The target is a class I SAM-dependent methyltransferase from Actinomycetes.

Target sequence: MPLTRDGTGPSCCLPGVGRFLAVLAAGCVGGMIGEMGTGVGVGAAWMASAMPADCRLVTVEMDPVRVTAARRVLADESRVEVVQGDSFDELARRAPFDLLFVDGGPSDQVVDLVRIGGRLVFDDVTPVAALPADSPFRTNDPKRDFFLADPRLVATEVVLPDLRNSLMVGTRVQ

Starting binder: SHPLSRVEIRARFMQALQEGDVERARELAEQFESVGDDPFDNRTPEEVRNAASGMFEAIEIIEAAQ

Computed backbone of the complex, before any changes:
């Protein structure tokens, strides 16, 4: 079934994630925002709604059906570009970013796309308290581990209000 | 009650659309179009109608792909 009230549907930008991104986007005066994985545009819509007038947003999606749908919904957002293609390749051509949101697996290459002083956000992390007792992710979550150990980042985990989902948030310092 | 801003309605619309729930997406697109003055969204009535048109077109695209 489609999205429920509690937002537990598969693989979408949760409202808590969207609101958090909007908070960060509001600070990107004259900046460039990037998103890996547009989907139909949930994350992009949240960020565009809050970003300053002089800010630009580039979002990249591989699936042509999703690209076409996102372009229709975001047609009145002249500051937003929906690009069909490989997220890393297309975003690298437009780097550096003041805010970069990654929906999916981490890549240490993506840190290089963020301007020093800029922000990197990964979602799809489960806080330890919400994991099953026998989950291997309790002691070894590659996303959490990478983000918290990378010397280029000053980073933390932010547990969302649903207590079942987290963001990894970092500022690039080198 | 808590009236939703067009920003929140659009976000919920896009979530429903991503999940393929075209019936819910249509309800939300209609709701988006019906919001009057919104202190968080300064679109003109014409801009609201144009944005809503894009939402309905996106529903058709997703529905055809199901």
């Amino acid at each position: 079934m489609p999205l429920t009230r509690d937002g537990t549907g598969p693989s979408c930008c949760l409202p808590g994630v969207g609101r958090f991104l909007a908070v960060l986007a509001a600070g990107c005066v004259g900046g460039m925002i990037g998103e890996m994985g547009t989907g139909v545009g949930v994350g992009a819509a949240w960020m565009a709604s809050a970003m300053p007038a002089d800010c630009r947003l580039v979002t990249v999606e591989m699936d042509p059906v999703r690209v076409t749908a996102a372009r229709r919904v975001l047609a009145d957002e002249s500051r937003v570009e929906v690009v069909q293609g490989d997220s890393f390749d297309e975003l690298a051509r437009r780097a550096p970013f003041d805010l970069l949101f990654v929906d999916g697996g981490p890549s240490d290459q993506v840190v290089d796309l963020v301007r020093i002083g800029g922000r990197l956000v990964f979602d799809d992390v489960t806080p330890v308290a919400a994991l099953p007792a026998d989950s291997p992710f309790r002691t070894n979550d590659p996303k959490r581990d990478f983000f918290l150990a990378d010397p280029r980042l000053v980073a933390t985990e932010v547990v969302l209000p649903d207590l079942r989902n987290s963001l990894m948030v970092g500022t690039r310092v080198q | 009650s808590h009236p939703l801003s067009r920003v929140e309605i659009r976000a919920r619309f896009m979530q429903a659309l991503q999940e393929g729930d075209v019936e819910r997406a249509r309800e939300l697109a209609e709701q988006f179009e019906s919001v009057g003055d919104d202190p968080f969204d300064n679109r003109t009535p014409e801009e609201v109608r144009n944005a809503a048109s894009g939402m309905f077109e996106a529903i058709e695209i997703i529905e055809a792909a199901q």

Every structure and every effect on binding described here is a computed prediction, not a measurement.

## Position 10

The first variant swaps the binder's Arg10 to Lys. In helix 1, the arginine forms salt bridges with the target's Asp76 and Glu77. The score is essentially unchanged, and Arg10 stays. Lysine keeps the bridge to Asp76 and trades Glu77 for a hydrogen bond to the target's Val73 backbone, so either positive side chain seems to serve.

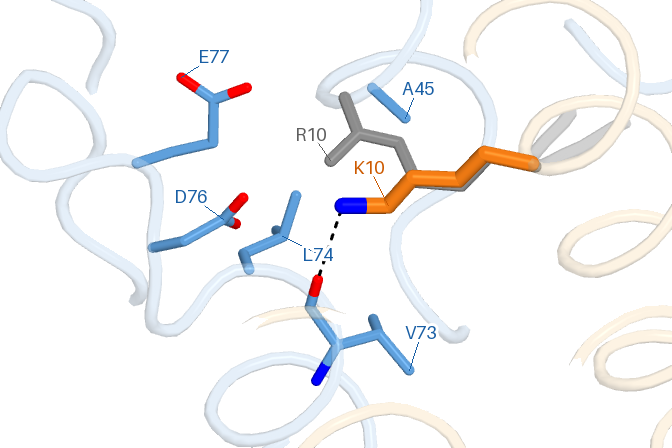
Arg10 to Lys near Val73, Asp76 and Glu77, with the old side chain gray, the new one orange and target residues blue. Throughout, dashed lines are the polar contacts of just the one model drawn; the discussion ignores those that don't recur across predictions.

## Positions 7 and 17

Helix 1 takes two swaps, Val7 to Ala and Leu17 to Tyr. The valine rests against the target's Trp46 and Ser49, the leucine against its Val40. The modelled interface deteriorates. Ala7 reaches only Ser49, Tyr17 finds no lasting partner, and the binder shifts, pulling Phe13 off the target's Val73. Either swap could have loosened the hydrophobic fit.

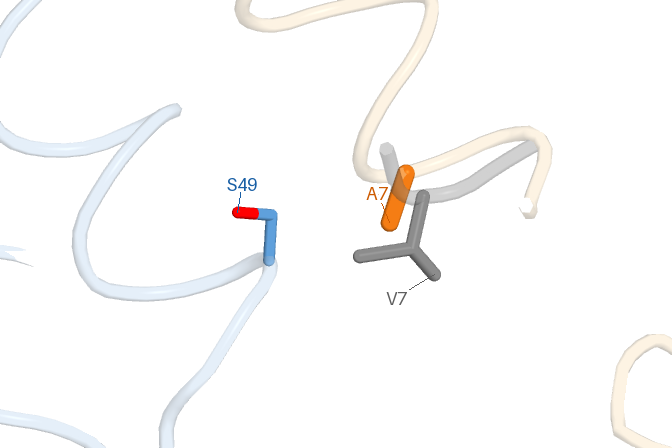
Val7 to Ala beside the target's Ser49, with the old binder superimposed on the new pose.

## Positions 13 and 58

Here Phe13 to Leu is paired with Ala58 to Val. The phenylalanine lies on the target's Val73, and the alanine, in helix 3, on its Ala69. This variant is far inferior by the score and has no reliable placement on the target. Losing the ring or crowding Ala69 might be responsible.

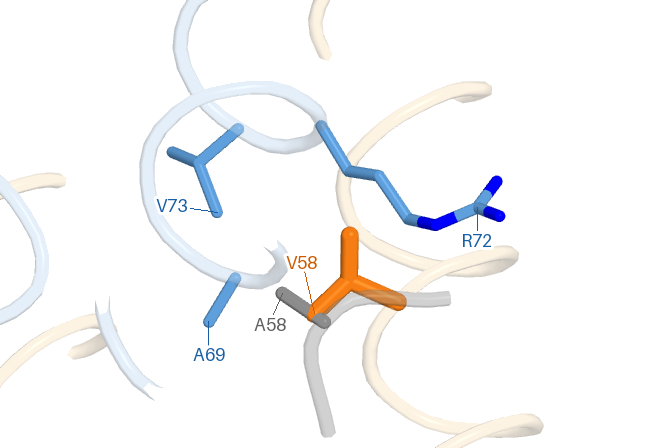
Ala58 to Val near the target's Ala69, Arg72 and Val73.

## Positions 13 and 17

Phe13 to Ile and Leu17 to Ile change the residues covering the target's Val73 and Val40, respectively. The pair is expected to reduce affinity. Ile13 holds no consistent contact and Ile17 only grazes Val40. Both remain hydrophobic, so reach and shape are the likelier problem.

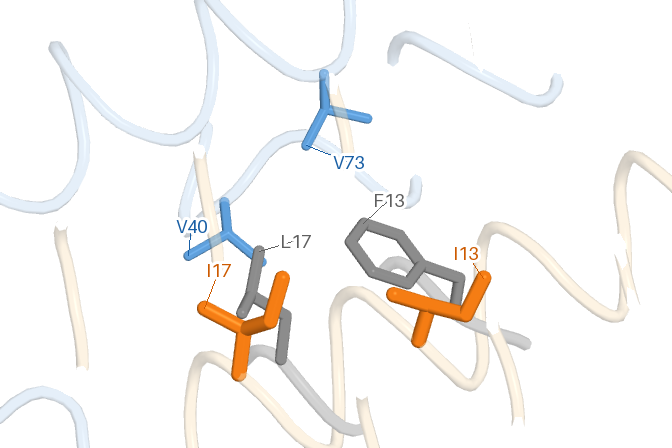
Phe13 to Ile and Leu17 to Ile, with the target's Val40 and Val73.

## Position 10 again

Arg10 to Pro replaces the partner of the target's Asp76 and Glu77. The modelled interface deteriorates sharply, leaving no trustworthy pose. Unlike lysine, proline carries no charge, and lacking a backbone NH it may also distort helix 1.

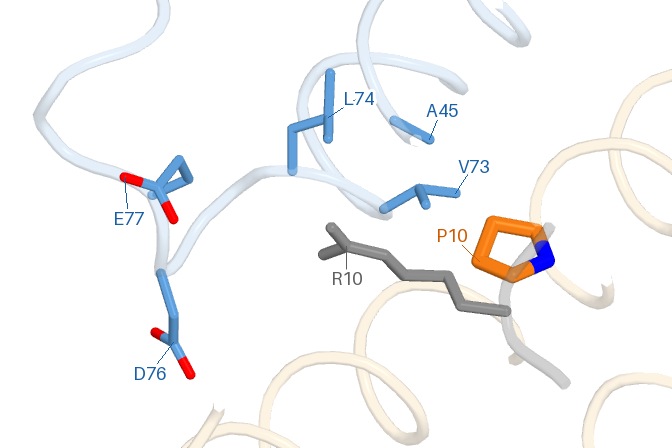
Arg10 to Pro near the target's Val73, Asp76 and Glu77.

## Positions 17 and 58

The next variant combines Leu17 to Lys with Ala58 to Asn, at the contacts with the target's Val40 and Ala69. By the score it is greatly inferior, and how it would dock is uncertain. Both swaps bring polar groups to nonpolar spots, a plausible cost, though their effects cannot be separated.

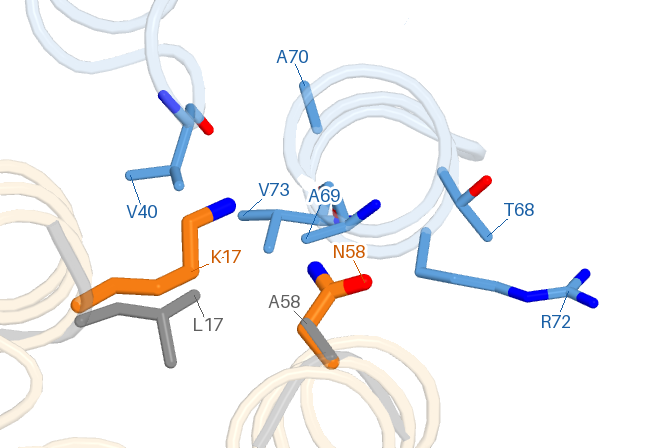
Leu17 to Lys and Ala58 to Asn near the target's Val40 and Ala69, with the variant overlaid on the earlier design's pose.

## Positions 14 and 62

Met14 to Phe comes with Ile62 to Val. The methionine, in helix 1, nestles among the target's Val40, Gly41, Val42, Ala45 and Val73, while the isoleucine, in helix 3, meets its Ala69. Together the swaps are expected to reduce affinity greatly, and no convincing complex emerges. A rigid ring may fit the hollow poorly, or valine may fall short of Ala69.

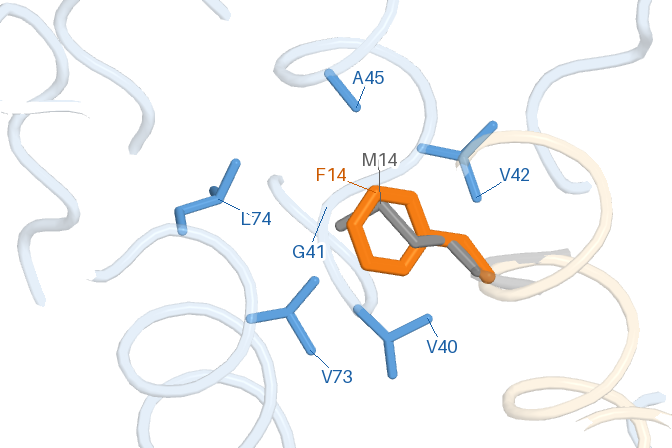
Met14 to Phe among the target's Val40, Gly41, Val42, Ala45, Val73 and Leu74.

## Position 58

Ala58 to Gly removes the methyl group facing the target's Ala69. The modelled interface improves, making this the best design so far. Gly58 merely brushes the target, but the binder's Ile61 now reaches target Arg72, and its Ala51 reaches target Asp76. Although glycine usually destabilizes helices, here it may let helix 3 settle closer.

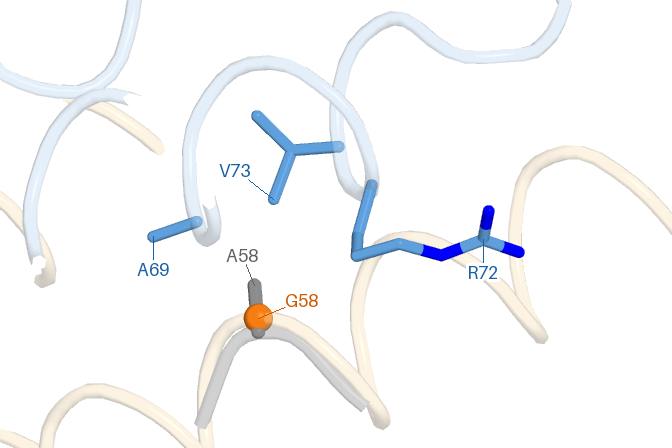
Ala58 to Gly opposite the target's Ala69, Arg72 and Val73.

## Position 54

With Gly58 in place, Gly54 to Ile adds bulk where helix 3 only skims the target's Arg72 and Val73. The result is much inferior by the score. Ile54 does pack against both, but the binder's Arg10 and Arg43 lose their salt bridges to target Asp76, and its Val7 leaves target Ser49. The branched side chain probably props the binder out of position.

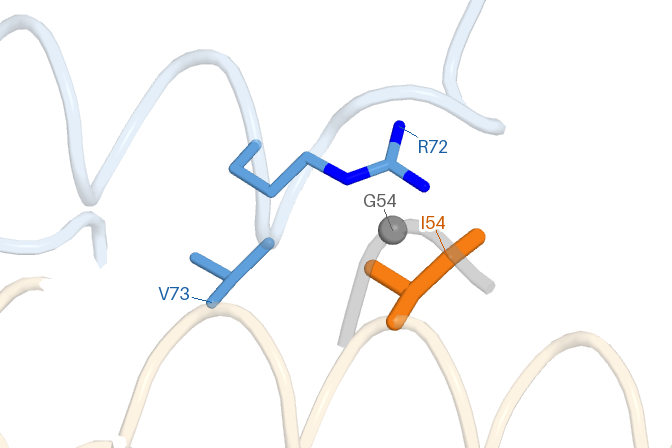
Gly54 to Ile beside the target's Arg72 and Val73.

## Position 17

Leu17 to Met alters the contact with the target's Val40. This swap alone is expected to reduce affinity substantially. Methionine leaves Val40 and just grazes Val73, while the binder's Gln18 loses both its packing and its hydrogen bond with Val40. Leucine's shape may help hold this end of the helix in register.

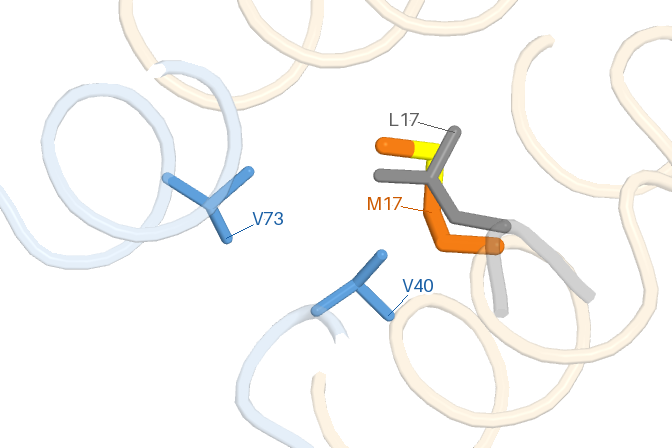
Leu17 to Met with the target's Val40 and Val73.

## Position 14

Met14 to Leu changes a side chain that now touches the target's Gly41, Val42, Ala45, Val73 and Leu74. The variant is superior by the score and becomes the best design so far. Leu14 sits against Val40, Val42 and Val73, and the binder's Arg10 gains packing and a hydrogen bond with the backbone of target Ala45. The more compact leucine may fill the hollow while leaving Arg10 room.

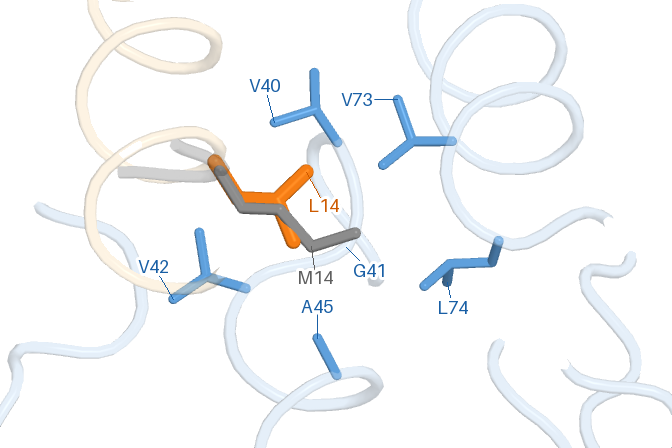
Met14 to Leu amid the target's Val40, Val42, Ala45 and Val73.

## Position 8

Glu8 to Arg reverses a charge in helix 1, where the glutamate pairs with the target's Arg19 and leans on its Trp46. The modelled interface deteriorates. Arg8 sits near the like charge of Arg19, and repulsion may explain why the binder's Val7 and Arg10 slip off target Trp46 and Ala45.

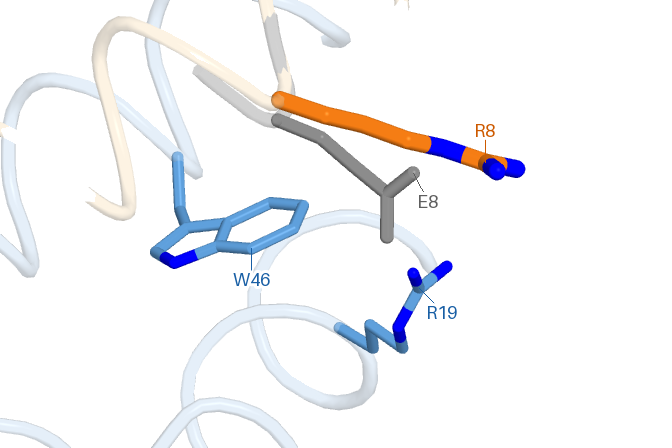
Glu8 to Arg beside the target's Arg19 and Trp46.

## Positions 15 and 54

Gln15 to Ala accompanies Gly54 to Asn. The glutamine lightly touches the target's Cys12 and Val42, and the glycine its Arg72 and Val73. The combination is expected to enhance affinity, and both swaps join Gly58 and Leu14 in the best design so far. Ala15 remains peripheral, and Asn54 packs against Arg72 and Val73, although the binder's Leu17 loses its hold on target Val40. Polar asparagine may fill the gap without isoleucine's disruption, but neither swap can be credited alone.

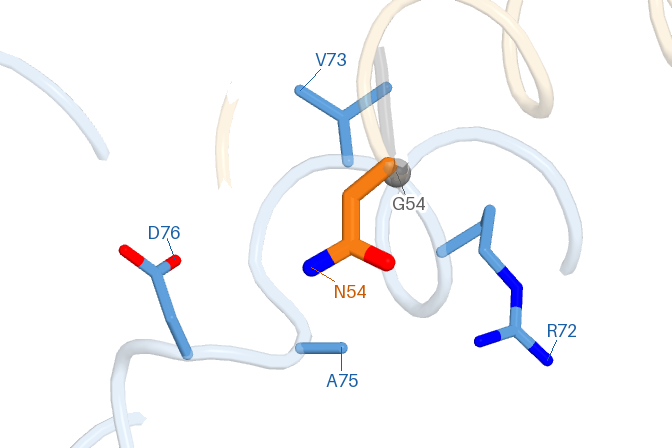
Gly54 to Asn near the target's Arg72, Val73, Ala75 and Asp76.

## Positions 8 and 14

This variant has Glu8 to Gln and Leu14 to Phe. The glutamate engages the target's Arg19 and Trp46, and the leucine its Val40, Gly41, Val42 and Val73. The modelled interface deteriorates severely. Phe14 extends to Ala45 and Leu74, but Gln8 loses its partners, and the binder's Val7 leaves target Trp46 and Ser49. The missing charge, a ring that lifts the helix, or both could be the cause.

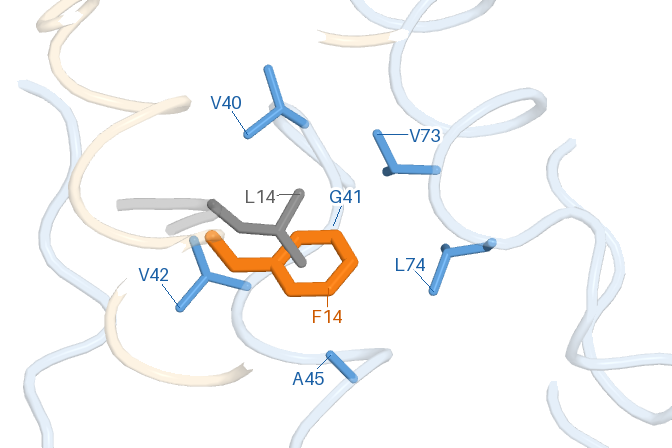
Leu14 to Phe among the target's Val40, Val42, Ala45, Val73 and Leu74.

## Position 19

Glu19 to Ala trims a helix 1 residue in faint contact with the target's Ser11 and Cys12. Predicted affinity is about the same, and the swap is not kept. Ala19 has no regular partner, suggesting this position contributes little, although the binder's Arg10 drops its hydrogen bond to target Ala45.

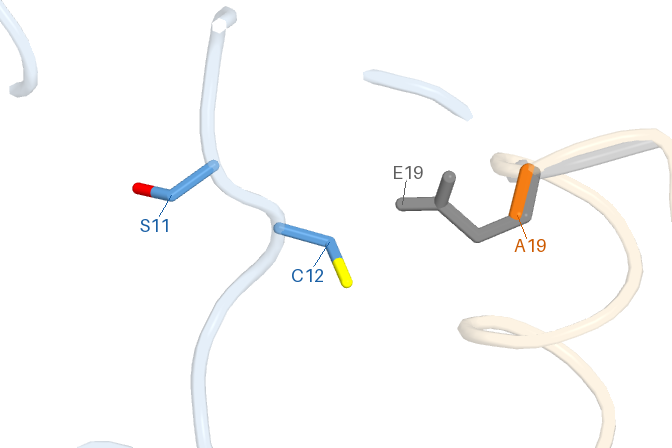
Glu19 to Ala near the target's Ser11 and Cys12.

## Position 14 again

Leu14 to Ala shortens the side chain lodged among the target's Val40, Gly41, Val42 and Val73. The variant is inferior by the score. Alanine reaches only Val42, and the binder's Asn54 loses target Val73. The hollow is probably left underfilled.

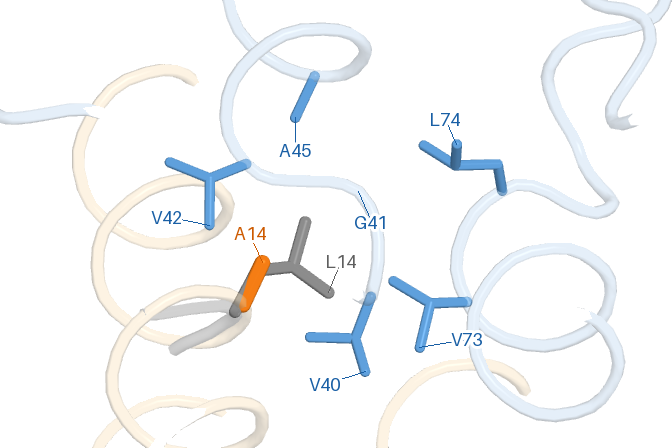
Leu14 to Ala with the target's Val40, Gly41, Val42 and Val73.

## What the target wants

The best design overall carries Met14 to Leu, Gln15 to Ala, Gly54 to Asn and Ala58 to Gly. It is far superior to the start by the score, with a confidently predicted interface.

Final binder: SHPLSRVEIRARFLAALQEGDVERARELAEQFESVGDDPFDNRTPEEVRNAASNMFEGIEIIEAAQ

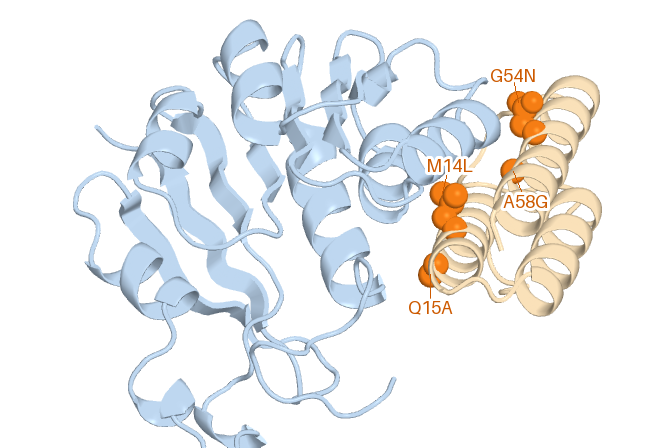
The final complex, with the target pale blue, the binder pale orange and side chains changed from the start as orange spheres.

Along binder helix 1, the predictions favor a medium aliphatic side chain, Leu14, in the target's hollow between Val40, Val42 and Val73. Phe13 covers target Val73, Val7 and Ala11 meet target Trp46, and Gln18 hydrogen-bonds to the target's Val40 backbone, with Leu17 best left alone. They also favor complementary charges: Glu8 opposite the target's Arg19, and Arg or Lys at position 10, alongside Arg43, opposite its Asp76 and Glu77.

On helix 3, they favor glycine at 58 and accommodate asparagine at 54, with Glu57 pairing with the target's Arg72 and Ile61 and Ile62 covering its Ala69. The swaps to avoid are arginine at 8, proline at 10, alanine at 14, methionine at 17 and isoleucine at 54. Phenylalanine at 14 and larger residues at 58 also look unfavorable, though they appear only alongside other swaps.